The target is a cysteine-rich CPCC domain-containing protein from a Magnetococcales bacterium, and the sequence used may be a single domain of it.

Target sequence: MQATNNDKPRTHCLVCGFDFGQEVIREDDCPCCGFFMGYFWEDAGLEHIRIGRLHWIEKQKARWDSPAMQPAEWSVDKAWAQVRANVPKKFQ

The site is largely helical, comprising target Tyr39, Glu47, His48, Arg50, Ile51, Gly52, Leu54, His55, Glu58 and Lys59, with Phe35, Asp43 and Ala44 in loops. The binder is a 116-residue nanobody, numbered sequentially along its chain rather than by an antibody scheme.

Starting nanobody: QVQLVESGGGLVQPGGRLRLSCAASGFTSSYVIVQWYRQSPGTERELVAAILLRDGITDYGDSVKGRFTISRDNAKTTVYLEMNSLKPEDTATYYCSAWENRQYYWGRGTQVTVSS

All structures and outcomes are computed, and none has been confirmed by experiment. Each candidate carries mutations in the nanobody and is compared with the parent, the best design up to that point.

## Candidate 1

CDR3 receives phenylalanine in place of Trp99 and glycine in place of Arg102. Against the target, this form is predicted to perform far worse than the parent. Trp99 lies against target Tyr39 and His48, while Arg102 touches Phe36 and Tyr39 and makes a backbone hydrogen bond to the latter. The variant has no reliable docked position. Both side chains shrink and glycine may loosen the loop, but the cause is unresolved.

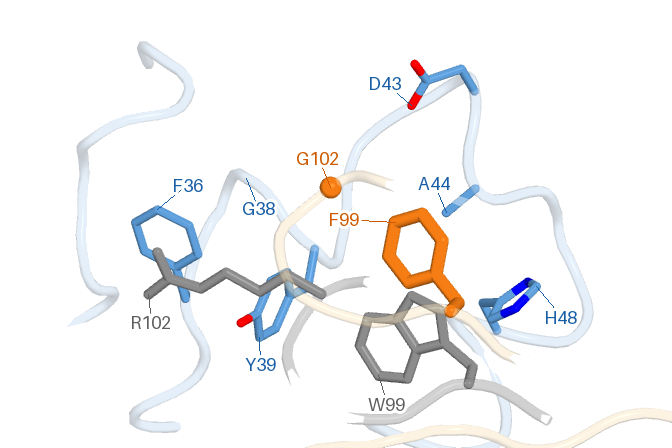
Phenylalanine in place of Trp99 and glycine in place of Arg102 near target Phe36, Tyr39 and His48, with old side chains gray, new ones orange and target residues blue. Only one of the repeated predictions is pictured each time, with dashes for its possible hydrogen bonds; some don't hold up in repeat predictions, and the text doesn't count them.

## Candidate 2

With asparagine in place of Tyr31 in CDR1 and leucine in place of Ile57 in CDR2, the predicted strength of binding shrinks sharply. In the parent, Tyr31 rests on target His55, and Ile57 nestles among target Ile51, Leu54, His55 and Lys59. No convincing complex forms. Asparagine gives up an aromatic face and leucine branches differently from isoleucine, so either could spoil the fit.

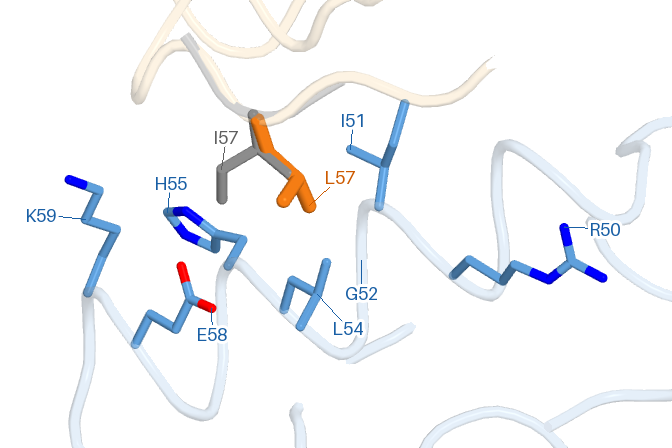
Leucine in place of Ile57, overlaid on the parent's pose, near target Ile51, Leu54, His55 and Lys59.

## Candidate 3

This variant has serine in place of Ala50 and proline in place of Asp59, both in CDR2. Toward the target, it is predicted to be much the weaker binder. Ala50 contacts target Glu47, and Asp59 touches Glu47 and Ile51 while forming a salt bridge with target Arg50. The variant's placement is uncertain. Proline cannot pair with arginine and may distort the backbone, although serine could also contribute.

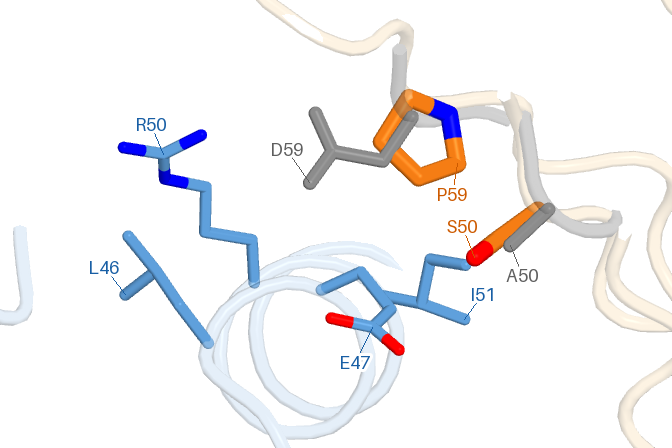
Proline in place of Asp59 and serine in place of Ala50, overlaid on the parent's pose, near target Glu47, Arg50 and Ile51.

## Candidate 4

The mutations are leucine in place of Ile33 in CDR1 and arginine in place of Tyr104 in CDR3. This form is predicted to perform far worse than the parent. Ile33 sits against target His48 and Ile51, and Tyr104 also meets His48. The variant finds no dependable binding mode, perhaps because the packing around that histidine tolerates neither a reshaped neighbor nor a positive charge.

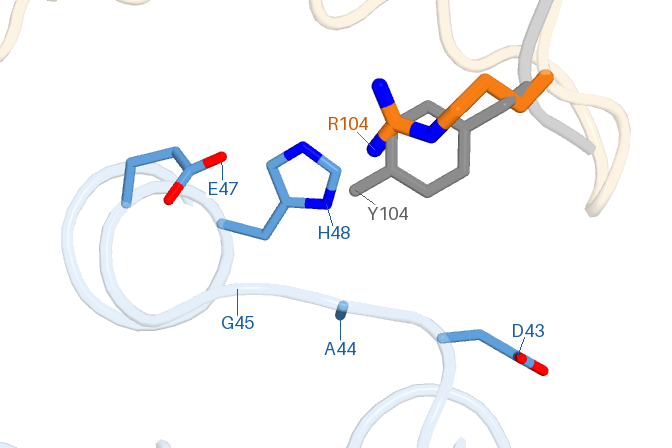
Arginine in place of Tyr104, overlaid on the parent's pose, near target Asp43, Glu47 and His48.

## Candidate 5

For the variant with histidine in place of both Ile33 in CDR1 and Thr58 in CDR2, computed binding strength falls steeply. Thr58 only grazes target Ile51, whereas Ile33 packs against both Ile51 and His48. No trustworthy pose emerges. A polar ring plausibly suits that close packing less well than isoleucine, though neither mutation is tested alone.

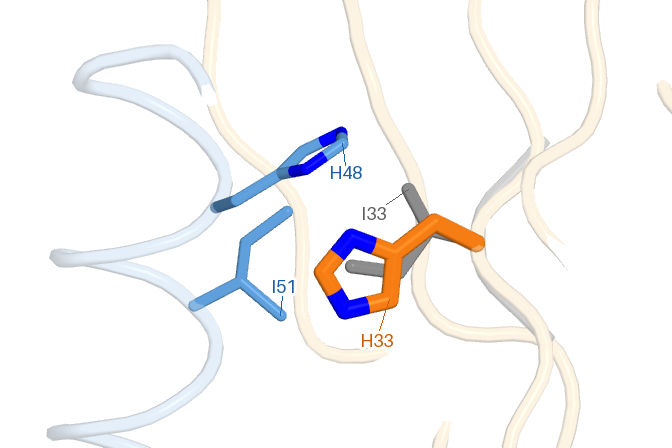
Histidine in place of Ile33, overlaid on the parent's pose, near target His48 and Ile51.

## Candidate 6

This variant carries glutamate in place of Asp55 in CDR2 and leucine in place of Tyr104 in CDR3. It is predicted to be much the stronger binder and becomes the parent. Asp55 hydrogen-bonds to target His55 and touches target Lys59, whereas the longer glutamate packs against both without that bond. Leu104 meets target Asp43 instead of His48. Nanobody Trp99 also gains contact with Asp43, and nanobody Arg54 loses its hydrogen bond to His55. Better packing may outweigh the lost bonds, but the credit belongs to the pair.

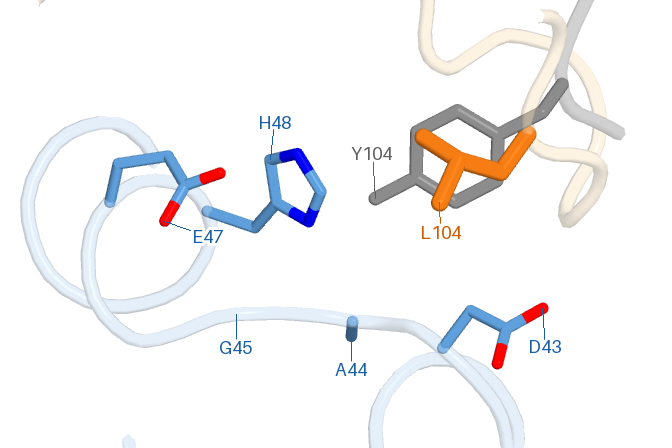
Leucine in place of Tyr104 near target Asp43, Ala44 and His48.

## Candidate 7

On the new parent, CDR3 again receives phenylalanine in place of Trp99 and glycine in place of Arg102. Against the target, this form is predicted to fare far worse. Trp99 now spans target Tyr39, Asp43, Ala44 and His48, and Arg102 leans on Phe36 and Tyr39. The variant cannot be placed with confidence, so Glu55 and Leu104 do not suffice to accommodate these mutations.

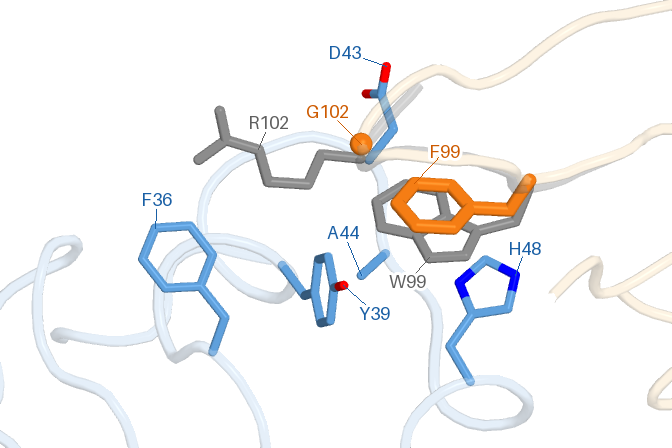
Phenylalanine in place of Trp99 and glycine in place of Arg102, overlaid on the parent's pose, near target Phe36, Tyr39, Asp43 and His48.

## Candidate 8

With methionine in place of Tyr31 in CDR1, and valine in place of Ile57 and aspartate in place of Thr58 in CDR2, predicted binding weakens greatly. The parent's Tyr31 touches target Phe35 and His55, and Ile57 covers the helical patch around Ile51 and Leu54, which Thr58 skims. The variant docks unreliably. Possible causes are the lost ring, valine's shorter reach and a charge beside nonpolar residues.

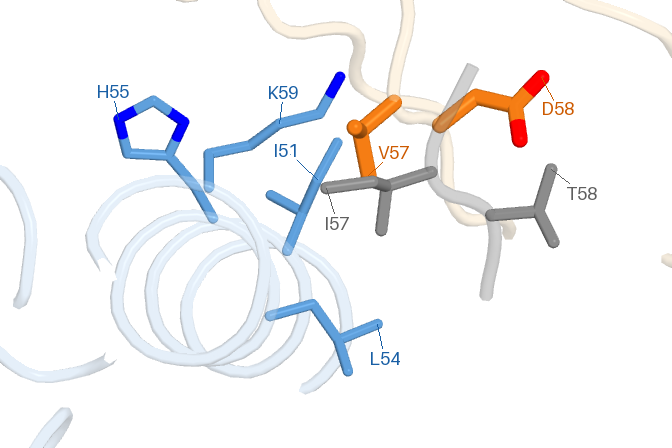
Valine in place of Ile57 and aspartate in place of Thr58 near target Ile51, Leu54, His55 and Lys59.

## Candidate 9

This variant has aspartate in place of Glu55 in CDR2 and phenylalanine in place of Trp99 in CDR3. Toward the target, it is predicted to be far weaker than the parent. Nanobody Asp55 and Arg54 regain their hydrogen bonds to target His55. Phe99, however, touches only His48, giving up tryptophan's contacts with target Tyr39, Asp43 and Ala44. The restored bonds apparently do not make up for the packing lost in this variant.

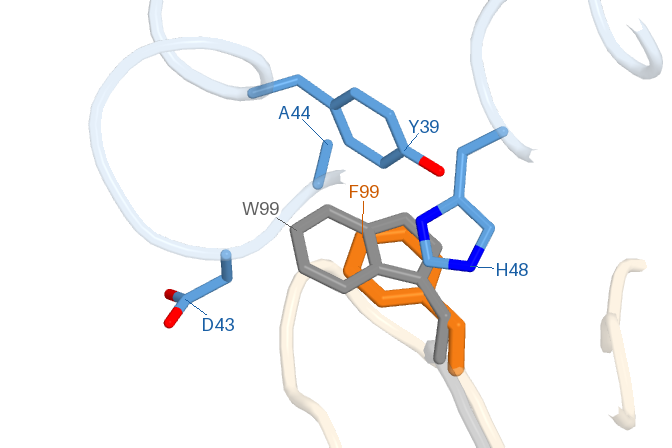
Phenylalanine in place of Trp99 near target Tyr39, Asp43, Ala44 and His48.

## Candidate 10

The mutations are glutamine in place of Tyr31 in CDR1, with lysine in place of Ile57 and tyrosine in place of Thr58 in CDR2. This form is predicted to perform far worse than the parent. It has no well-defined pose. Glutamine removes the ring that meets target Phe35 and His55, and tyrosine adds bulk at the interface edge. Lysine would bring positive charge to target Ile51, Leu54 and Lys59, probably a poor match.

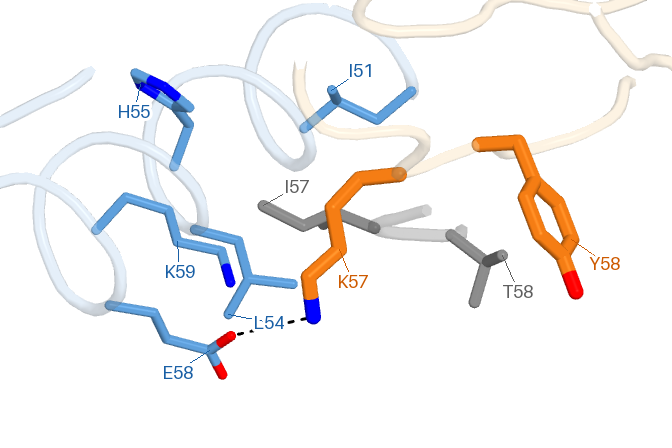
Lysine in place of Ile57 and tyrosine in place of Thr58 near target Ile51, Leu54, His55 and Lys59.

## Candidate 11

CDR2 takes threonine in place of Leu52 and lysine in place of Glu55, and CDR3 takes phenylalanine in place of Leu104. The expected strength of binding drops steeply. In the parent, Leu52 covers target Ile51 and His55, Glu55 adjoins target His55 and Lys59, and Leu104 touches Asp43. No stable placement is found. Threonine offers less nonpolar surface, lysine may repel target Lys59, and phenylalanine returns a ring to position 104, but their effects cannot be separated.

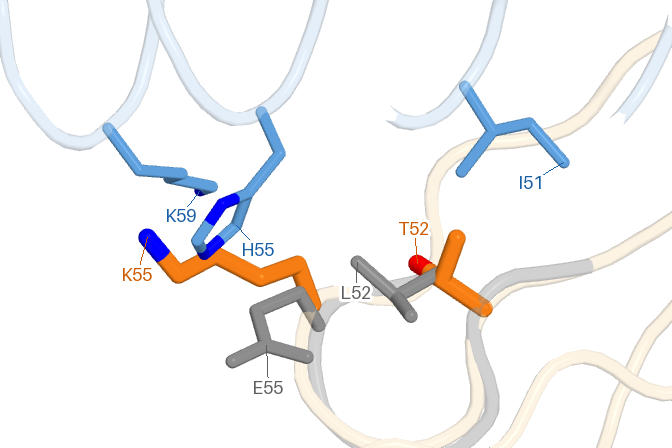
Lysine in place of Glu55 and threonine in place of Leu52, overlaid on the parent's pose, near target Ile51, His55 and Lys59.

## Candidate 12

This variant combines glutamine in place of Arg54 in CDR2 with phenylalanine in place of Trp99 and glycine in place of Arg102 in CDR3. It is predicted to be the stronger binder and becomes the parent. Phe99 keeps tryptophan's contacts with target Tyr39, Asp43, Ala44 and His48. Gly102 merely brushes Tyr39 and Asp43, where arginine packed against Phe36 and Tyr39.

Only Gln54 distinguishes this design from candidate 7, so it accounts for the difference between them. Yet neither arginine nor glutamine at that position holds a steady target contact, and the contacts leave the effect unexplained. Removing positive charge from the loop that faces target Lys59 is one possibility.

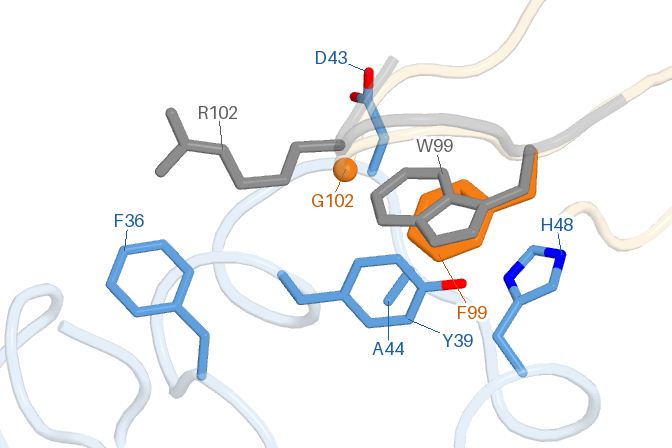
Phenylalanine in place of Trp99 and glycine in place of Arg102 near target Tyr39, Asp43, Ala44 and His48.

## Candidate 13

With tryptophan in place of Tyr31 in CDR1 and leucine in place of Phe99 in CDR3, the nanobody is predicted to perform far worse than the parent. Trp31 keeps target Phe35 and His55 and adds Phe40 and Gly52, but loses Tyr39. Leu99 retains only His48. Nanobody Ile57 also parts from target Ile51, and Leu104 from Asp43. As in candidate 9, a poor outcome accompanies narrowed packing at position 99, though the larger ring at 31 may also displace the binder.

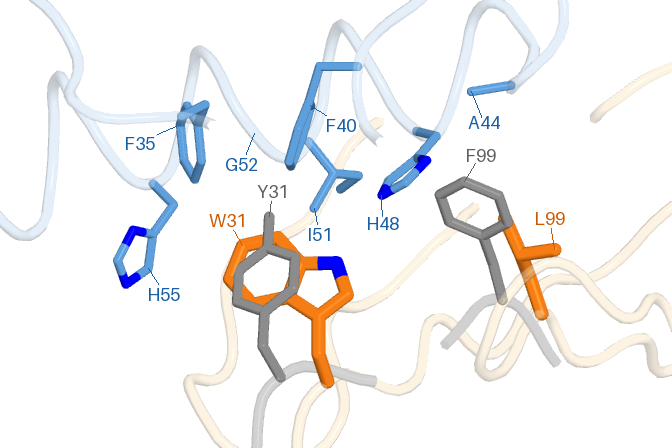
Tryptophan in place of Tyr31 and leucine in place of Phe99 near target Phe35, Phe40, His48 and His55.

## Candidate 14

For the variant with phenylalanine in place of Tyr31 in CDR1 and tyrosine in place of Thr58 in CDR2, modelled binding strength shrinks greatly. Phe31 still meets target Phe35 and His55 but no longer Tyr39, and Tyr58 only skims Ile51. Elsewhere, nanobody Tyr37 loses its hydrogen bond to target Glu47, Ala50 leaves the same residue, and Phe99 leaves Ala44. These scattered losses suggest a shifted pose, which either the missing hydroxyl or the added bulk could cause.

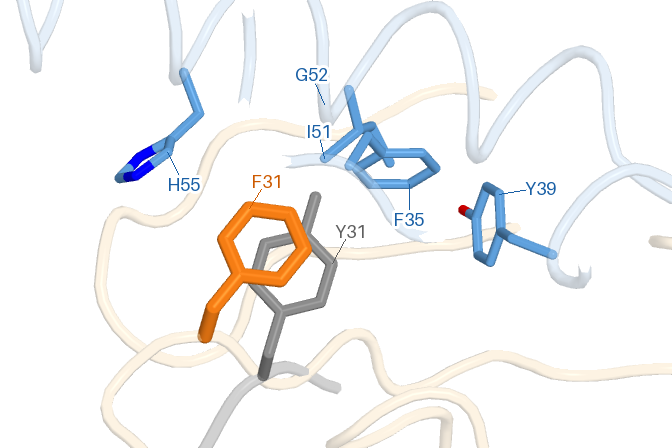
Phenylalanine in place of Tyr31 near target Phe35, Tyr39 and His55.

## Candidate 15

This variant has arginine in place of both Ile33 in CDR1 and Leu104 in CDR3. Toward the target, it is predicted to be much the weaker binder. Ile33 packs against target His48 and Ile51, and Leu104 against Asp43. Although Asp43 and Glu47 might seem to invite positive charge, no credible complex results. Long, charged side chains probably fit poorly in at least one of these spaces.

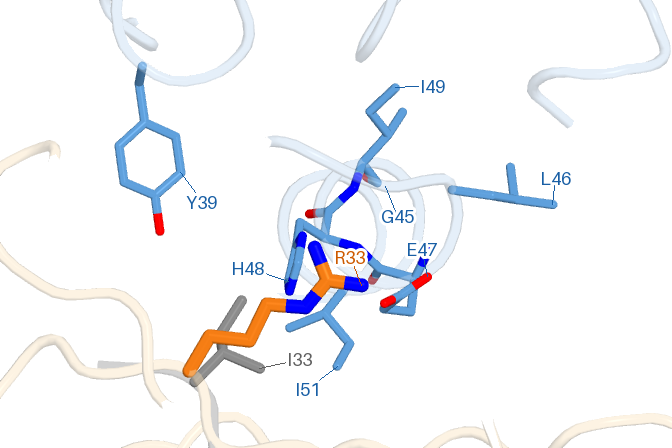
Arginine in place of Ile33, overlaid on the parent's pose, near target Glu47, His48 and Ile51.

## Candidate 16

CDR1 receives glycine in place of Tyr31, and CDR3 receives tyrosine in place of both Phe99 and Leu104. This form is predicted to perform far worse than the parent, and its docking is uncertain. Glycine removes the side chain that touches target Phe35, Tyr39 and His55. The tyrosines add a hydroxyl and bulk where Phe99 and Leu104 meet target Asp43, which may crowd that loop.

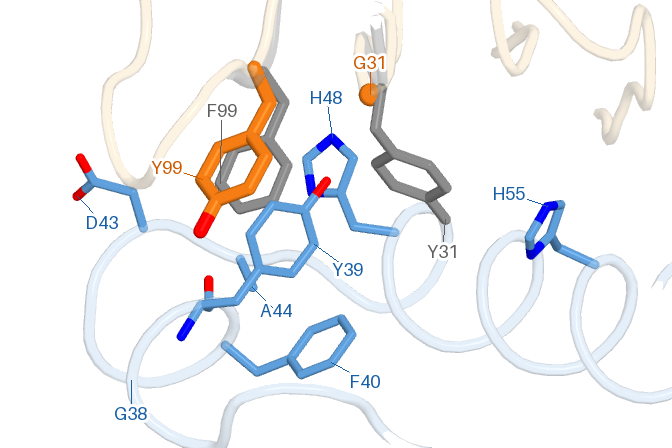
Tyrosine in place of Phe99 and glycine in place of Tyr31, overlaid on the parent's pose, near target Tyr39, Asp43, His48 and His55.

## Final design and target preferences

Candidate 12 is the best design overall, carrying Gln54, Glu55, Phe99, Gly102 and Leu104. It is predicted to bind far better than the starting nanobody, with a confidently modelled interface.

Final sequence: QVQLVESGGGLVQPGGRLRLSCAASGFTSSYVIVQWYRQSPGTERELVAAILLQEGITDYGDSVKGRFTISRDNAKTTVYLEMNSLKPEDTATYYCSAFENGQLYWGRGTQVTVSS

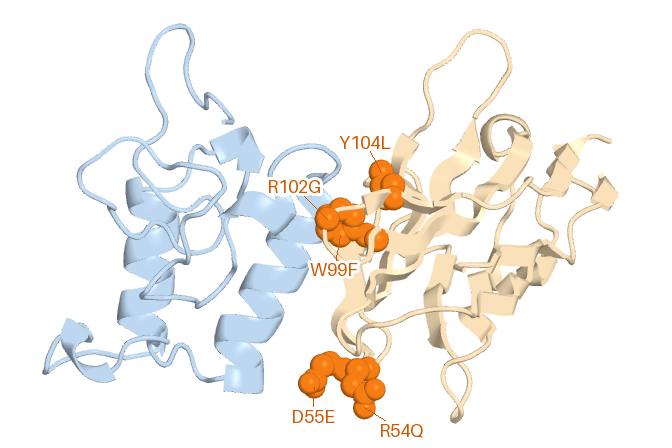
The whole final complex, with the target pale blue, the nanobody pale orange and side chains that differ from the start as orange spheres.

The predictions favor nonpolar packing along the target helix, with nanobody Ile33 on His48 and Ile51, Leu52 on Ile51 and His55, and Ile57 on the patch from Ile51 to Lys59. They favor tyrosine at 31, reaching target Phe35, Tyr39 and His55, and an aromatic ring at 99 that spans Tyr39, Asp43, Ala44 and His48. Phenylalanine serves there in the design that also has Gln54 and Gly102. Glu55 beside target His55 and Lys59 is favored together with Leu104 beside Asp43.

The best design also retains the hydrogen bonds from nanobody Gln35 to target His48 and from framework Tyr37 to target Glu47, the packing of Leu47 and Ala50 against Glu47, and the salt bridge from Asp59 to target Arg50.

The predictions disfavor candidates that put positive charge at nanobody positions 33, 55, 57 or 104, replace Tyr31 or Thr58, or make even conservative swaps at Ile33 and Ile57. Because these mutations come in combinations, each warning is provisional. Overall, broad packing appears to matter more at this site than added hydrogen bonds to target His55.